# Designing a minibinder against the photosynthetic reaction center cytochrome c subunit

A surface that mixes oily and charged side chains poses a double problem: a binder must shield the first from water without burying the second unpartnered. This site on the bacterial photosynthetic reaction center cytochrome c subunit is such a surface.

Target sequence: MTTRFLVASLLVLFATGAISETPKENPKVTELLASIKGKENLPAGEVFKNVKLLKDVPAARLLRIMDMGYSRALGVDCDHCHVEDRWEADEKRPKLAAREMMNMTGQINDMLVKMQNIDNTEPAVNCTTCHRGYVKPALQMK

Starting design, 79 residues: MRGAGPLAVVERLLRRYFAAAGDEEGAETLEEYLRLARRERSVEAIEALYEAGLEYLTDIEDKAAVRTERYDRKFGFYP

The predicted pose of the binder on its target:
Amino acid sequence: MTTRFLVASLLVLFATGAISETPKENPKVTELLASIKGKENLPAGEVFKNVKLLKDVPAARLLRIMDMGYSRALGVDCDHCHVEDRWEADEKRPKLAAREMMNMTGQINDMLVKMQNIDNTEPAVNCTTCHRGYVKPALQMK
Amino acid sequence: MRGAGPLAVVERLLRRYFAAAGDEEGAETLEEYLRLARRERSVEAIEALYEAGLEYLTDIEDKAAVRTERYDRKFGFYP
Repeated sequence: MTTRFLVASLLVLFATGAISETPKENPKVTELLASIKGKENLPAGEVFKNVKLLKDVPAARLLRIMDMGYSRALGVDCDHCHVEDRWEADEKRPKLAAREMMNMTGQINDMLVKMQNIDNTEPAVNCTTCHRGYVKPALQMK
Repeated sequence: MRGAGPLAVVERLLRRYFAAAGDEEGAETLEEYLRLARRERSVEAIEALYEAGLEYLTDIEDKAAVRTERYDRKFGFYP
């Protein structure tokens, strides 16, 4: 087996993956990603404390979900939901509400998968579907 | 990578992974295999250790990808 090139390709793939990010990464996310070097692919529940709904997601993926899936979807920064430097704390009501919203989102997606009369073979919702950059979703078209 | 070759790269990555995961038993097992491979100076033993290390790292990445897909489907996460 030509194994020397496979190892080098693996290291290059990690480096090139980081370069391909188009939206500007939140500096706090960049800092947290650096703090978990070597643990990126471990389950988030093994790397961070008090992770409930995303405990098996890769640790680096969880950080990107917090930035791209939550912060941008609601148009807020990390401190809307978190006490900085105590990310695991459940003191802020928006963090608790986010867990409730995640539960709802998961249940809706479970129902969507079972619908038989939708032409879309992969129907899904996420935070952006309703929030579209604001904490309170719109109730009216346009 | 430096001129030490692919085995040194795999060794360094596995050491970081076991240390980060807190897996002392895995780290001790790795050290024993590395010591034996170097002592034998066998090209076959070195290639076998390199292959096993590469397969282990690939398996970790494959498992992470499976978990990512499961959660993306459940919660609608996409790039």

Every structure here is computed, and every binding outcome is inferred from those structures rather than measured. Each step makes changes to the running best binder, initially the starting design.

1. What do V10L and F75D do? Result: they are predicted to diminish binding, and the starting design stays. The first enlarges a side chain in helix 1, and the second swaps a ring for an acid in helix 4. Neither design docks reliably, so contacts cannot explain the difference.

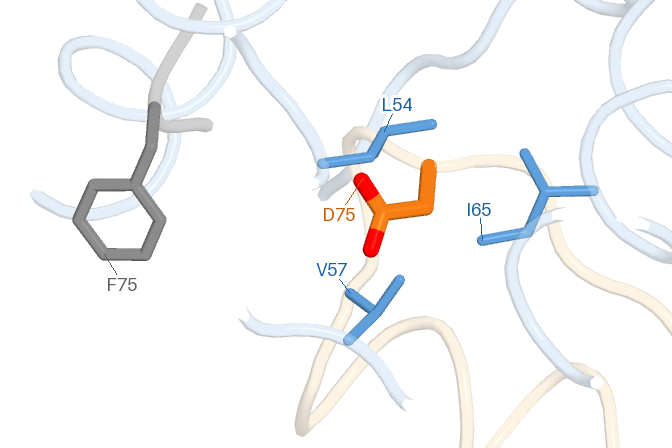
F75D near target L54, V57 and I65, with the old binder overlaid on the new pose, the old side chain gray, the new one orange and target residues blue. Dashes in these pictures mark polar contacts in a single prediction; a bond that most other predictions lack is treated as absent in the text.

2. How do Y71W and F75N, both in helix 4, fare? Result: the variant is less likely to bind, by the model, and is dropped. One ring grows while another gives way to an amide, but again there is no dependable pose to interpret.

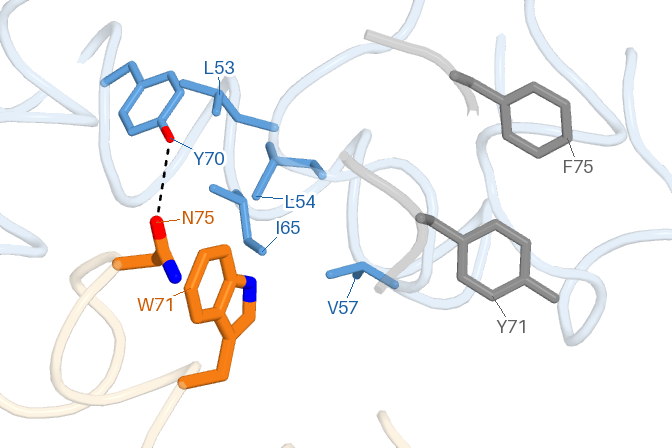
Y71W and F75N, overlaid near target L53, L54, V57, I65 and Y70.

3. What follows from R70K in helix 4 and P79F at the end of the tail? Result: the pair is predicted to boost binding and is carried forward. A credible pose now appears. Binder F79 lies against target R61, R64, I65, M68 and G69, with a backbone hydrogen bond to R61, while binder K70 has no consistent partner. The ring plausibly covers nonpolar surface that proline could not, though neither change is tested alone.

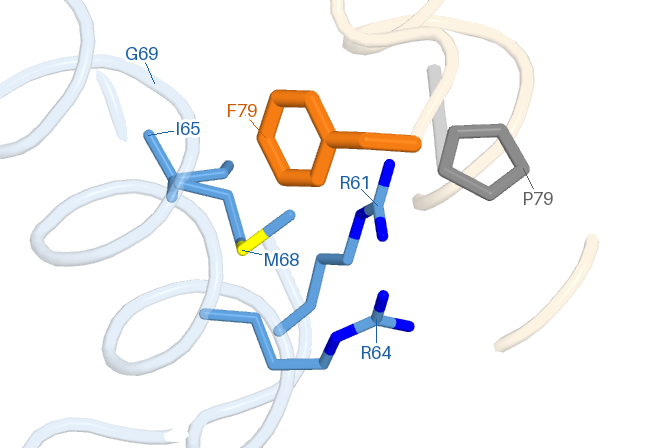
P79F beside target R61, R64, I65, M68 and G69.

4. What about A64T in helix 4 with F77V in the tail? Result: predicted binding diminishes greatly, so neither is kept. Binder A64 originally meets target N41 and P58, while binder F77 nestles against target I65, Y70 and M102 and makes a backbone hydrogen bond to R61. The variant has no reliable placement. Valine may underfill the oily patch, or threonine may crowd alanine's spot.

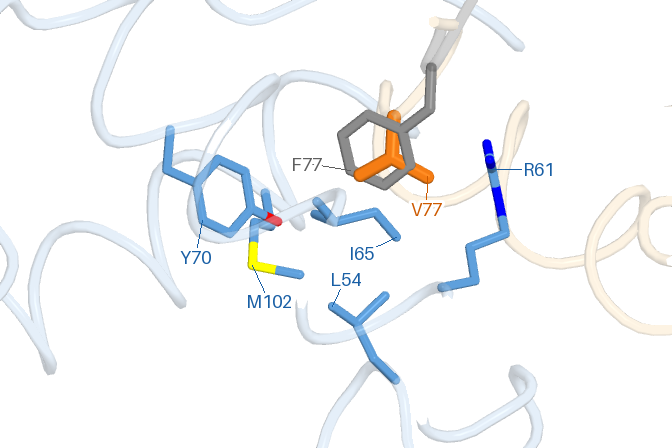
F77V among target L54, R61, I65, Y70 and M102.

5. How does the design respond to Y71H and R73Q in helix 4? Result: by the model it is less likely to bind, and the running best stands. Beforehand, binder Y71 covers target L54, D56 and V57, and binder R73 only grazes target N109. Afterward the pose is uncertain, perhaps because the smaller, polar histidine suits leucine and valine poorly.

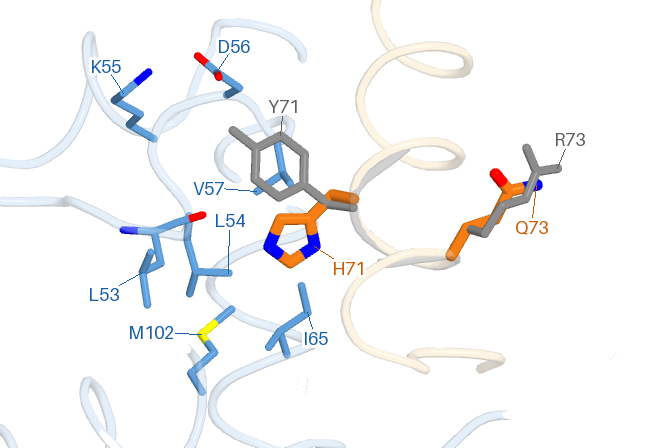
Y71H and R73Q, with target residues including L54, D56 and V57.

6. What is the effect of E28R in helix 2 and Y56N in helix 3? Result: they are predicted to boost binding greatly, and both join the running best. Neither position holds a contact with the target before or after, so the effect appears indirect. Elsewhere, binder G5 gains a backbone hydrogen bond to target E122, and binder R41 settles against target V113 and K114. Binder A20 leaves target K39, and binder R67 loses hydrogen bonds to the backbones of target N41 and D56.

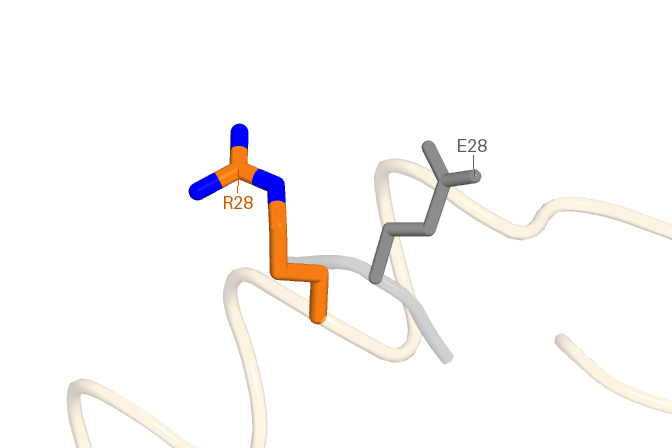
E28R in an overlay, with no target residue near enough to draw.

7. Do A64V and F77H help or hurt? Result: the variant is far less likely to bind, by the model, and is discarded. In the running best, binder A64 meets target N41 and P58, and binder F77 touches target L54, I65, Y70 and M102. With the changes, docking becomes uncertain. Histidine may be too polar for that patch, or valine too bulky at binder position 64.

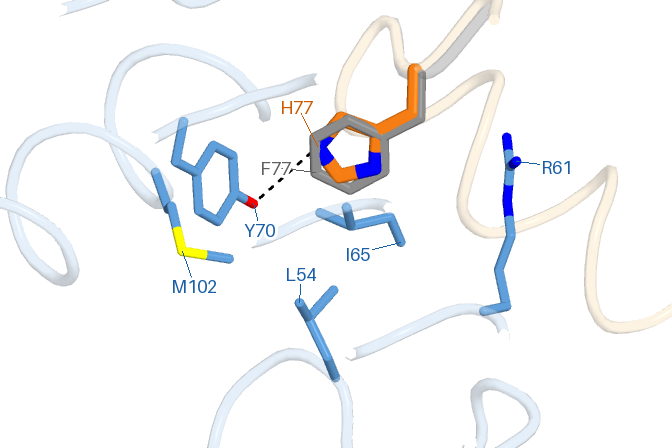
F77H among target L54, R61, I65, Y70 and M102.

8. What happens when E61Q and R67M remove two charges from helix 4? Result: predicted binding falls sharply, and both are dropped. Before the changes, binder E61 brushes target N41, and binder R67 rests on target D56 and P58. No trustworthy pose remains. Methionine may miss arginine's attraction to the nearby aspartate.

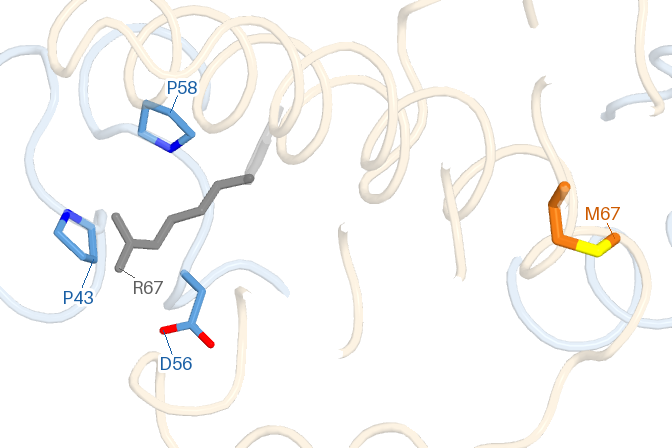
R67M, laid onto the earlier pose beside target P43, D56 and P58.

9. How do R67K and R73K, both preserving charge, compare? Result: they are predicted to diminish binding greatly and are not kept. The running best sets its R67 against target D56 and P58, and its R73 now forms a salt bridge with target D110. The lysine variant cannot be placed confidently, suggesting that arginine's reach or shape matters at one or both positions.

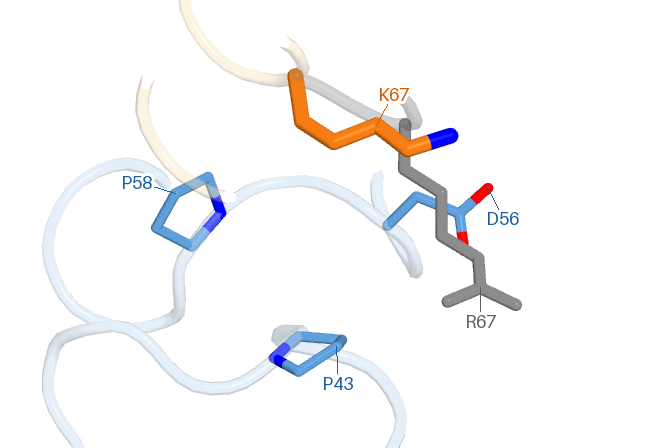
R67K beside target P43, D56 and P58.

10. What comes of V43G in helix 3 with F79Y? Result: binding becomes much less likely, by the model, so the running best holds. Binder V43 initially touches target D110, V113 and K114, and binder F79 covers target R64, I65, M68 and G69. The variant finds no settled pose. Glycine removes packing and can loosen a helix, while tyrosine's hydroxyl may be costly to bury. Either could be responsible.

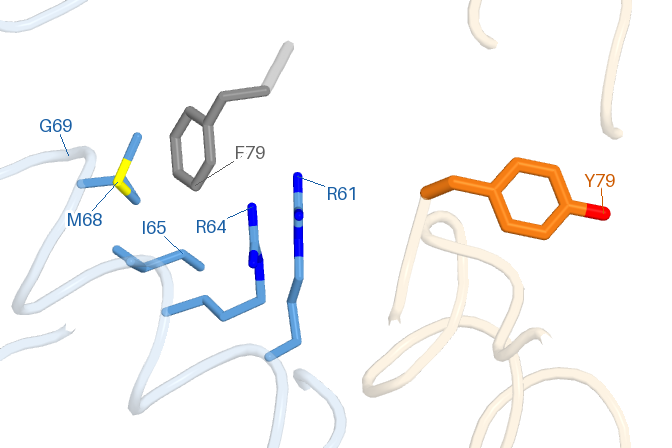
F79Y, laid onto the earlier pose beside target R61, R64, I65, M68 and G69.

11. Where do R2H, in the opening loop, and K74R, in helix 4, lead? Result: a large loss of binding is predicted, and neither is retained. Binder R2 only skims target E122, but binder K74 touches target G106, makes a backbone hydrogen bond to N109 and forms a salt bridge with D110. Docking turns unreliable, possibly because arginine's broader tip fits lysine's place poorly.

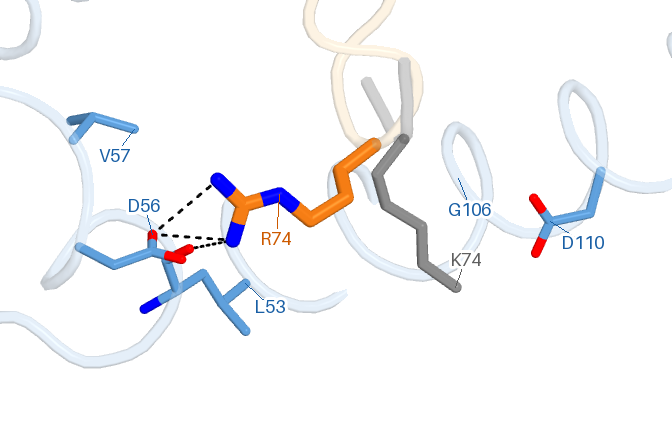
K74R with target L53, D56, V57, G106 and D110.

12. What if Y78V and F79I replace the tail's two end rings? Result: predicted binding is about unchanged, and the running best stays. Binder Y78 leans on target A124, whereas valine just grazes target N126. Binder I79 still covers target R64, I65 and M68 and touches R61, although binder positions 77 and 79 lose their backbone hydrogen bonds to R61, and binder E47 nears the like-charged target D110. Nonpolar bulk may matter more than a ring at position 79.

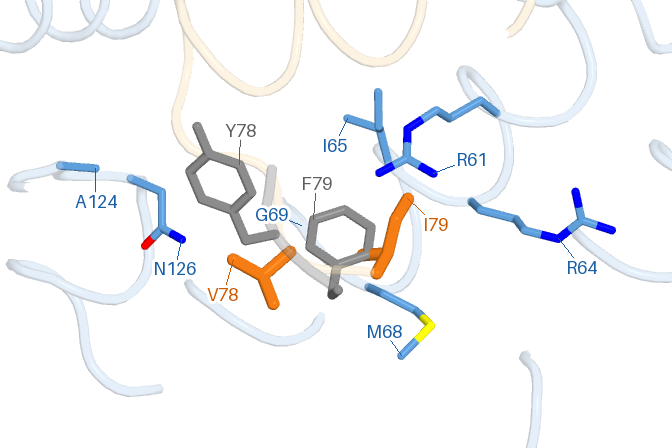
Y78V and F79I, with target residues including R64, I65, M68, A124 and N126.

13. How does R67I fare alongside G76W in the tail? Result: the pair is predicted to diminish binding steeply and is set aside. Binder I67 keeps arginine's contacts with target D56 and P58 and adds V57. Binder W76 keeps glycine's backbone hydrogen bond to target N126 and adds packing against E122, A124 and N126. Losses elsewhere may outweigh these gains: binder G5, I46 and R73 lose their respective links to target E122, V113 and D110, and binder E47 approaches that same acidic D110.

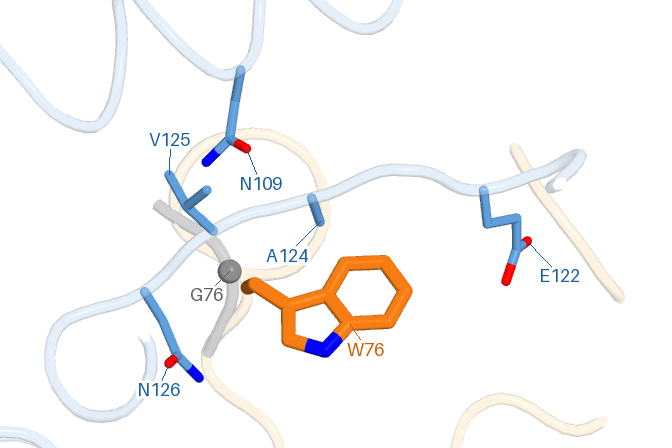
G76W beside target N109, E122, A124, V125 and N126.

14. What do R73A and F77M bring? Result: by the model, this variant is far less likely to bind, and it is dropped. It adopts a different pose. Binder position 73 trades its salt bridge with target D110 for a backbone hydrogen bond to target N126. Binder M77 meets target R64, I65 and M68, giving up the ring's contacts with L54, Y70 and M102. The salt bridge, the ring or both may hold the earlier orientation.

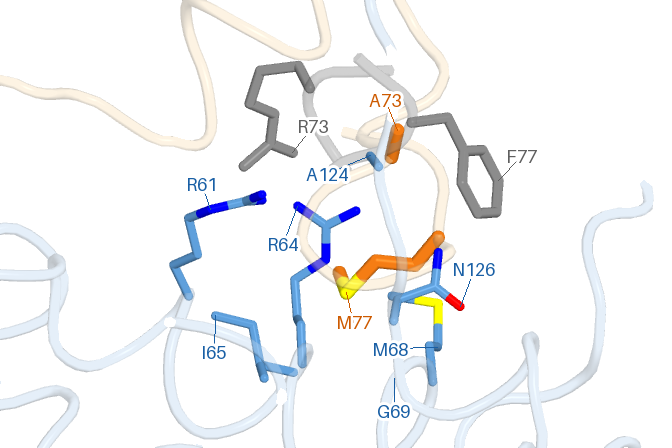
R73A and F77M, overlaid near target residues including R64, I65, M68 and N126.

15. How do I46T in helix 3 and K74I affect the design? Result: they are predicted to diminish binding and are not adopted. Binder position 46 loses target V113. Binder I74 retains the backbone hydrogen bond to target N109, but not lysine's contacts with G106 and D110. Binder R41 and V43 also lose some packing. New contacts from binder Y71 to target D56 and binder F77 to target G69 apparently fail to compensate.

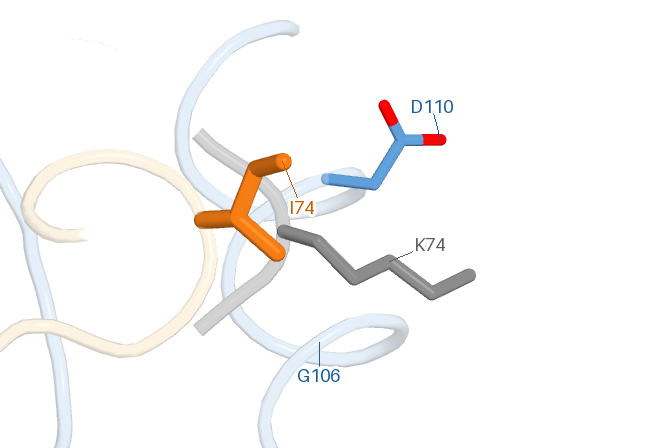
K74I beside target G106 and D110.

16. What happens with R73E and K74R together? Result: modelled binding diminishes greatly, and the running best is retained. Both original residues form salt bridges with target D110, while the variant has no convincing pose. Glutamate would plausibly repel that aspartate, and arginine may be a poor fit, as suggested in step 11.

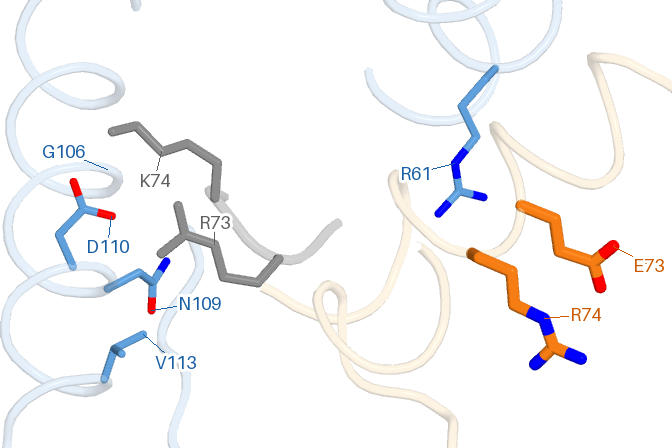
R73E and K74R, laid onto the earlier pose beside target R61, G106, N109, D110 and V113.

The overall best design carries R70K and P79F from step 3, plus E28R and Y56N from step 6. By the model, it has a confident interface and is far more likely to bind than the start.

Final sequence: MRGAGPLAVVERLLRRYFAAAGDEEGARTLEEYLRLARRERSVEAIEALYEAGLENLTDIEDKAAVRTEKYDRKFGFYF

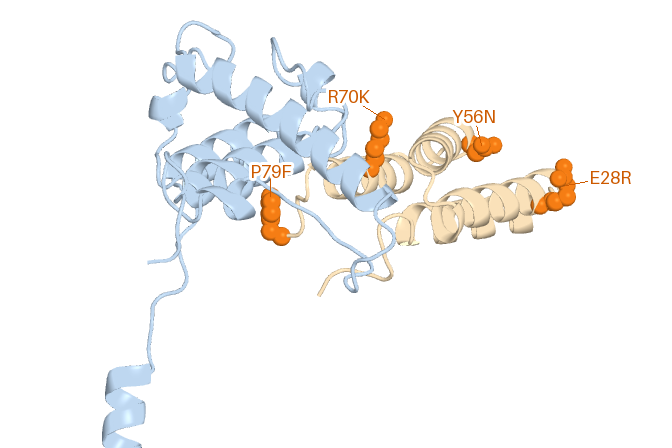
The final complex, with the target pale blue, the binder pale orange and side chains that differ from the start as orange spheres.

The predictions favor an interface carried by the binder's fourth helix and tail. Binder Y71, F75 and F77 together cover target L54, V57, I65, Y70 and M102. Binder position 79 suits a sizeable nonpolar side chain against target I65 and M68, either phenylalanine or, alongside Y78V, isoleucine. Around this core, binder R73 and K74 pair with target D110, binder D72 pairs with target R61, and binder R67 lies beside target D56. The binder's small A64 fits against target P58, and its nonpolar V43 and I46 cover target V113. Binder R28 and N56 are worth keeping together despite lacking steady target contacts.

Because every change comes in a pair, lessons about single positions remain inferences. With that limit, the predictions argue against replacing the binder's rings at 71, 75 and 77, enlarging positions 64 or 76, stripping nonpolar bulk from 43 or 46, or exchanging the basic residues at 67, 73 and 74, even for others of the same charge.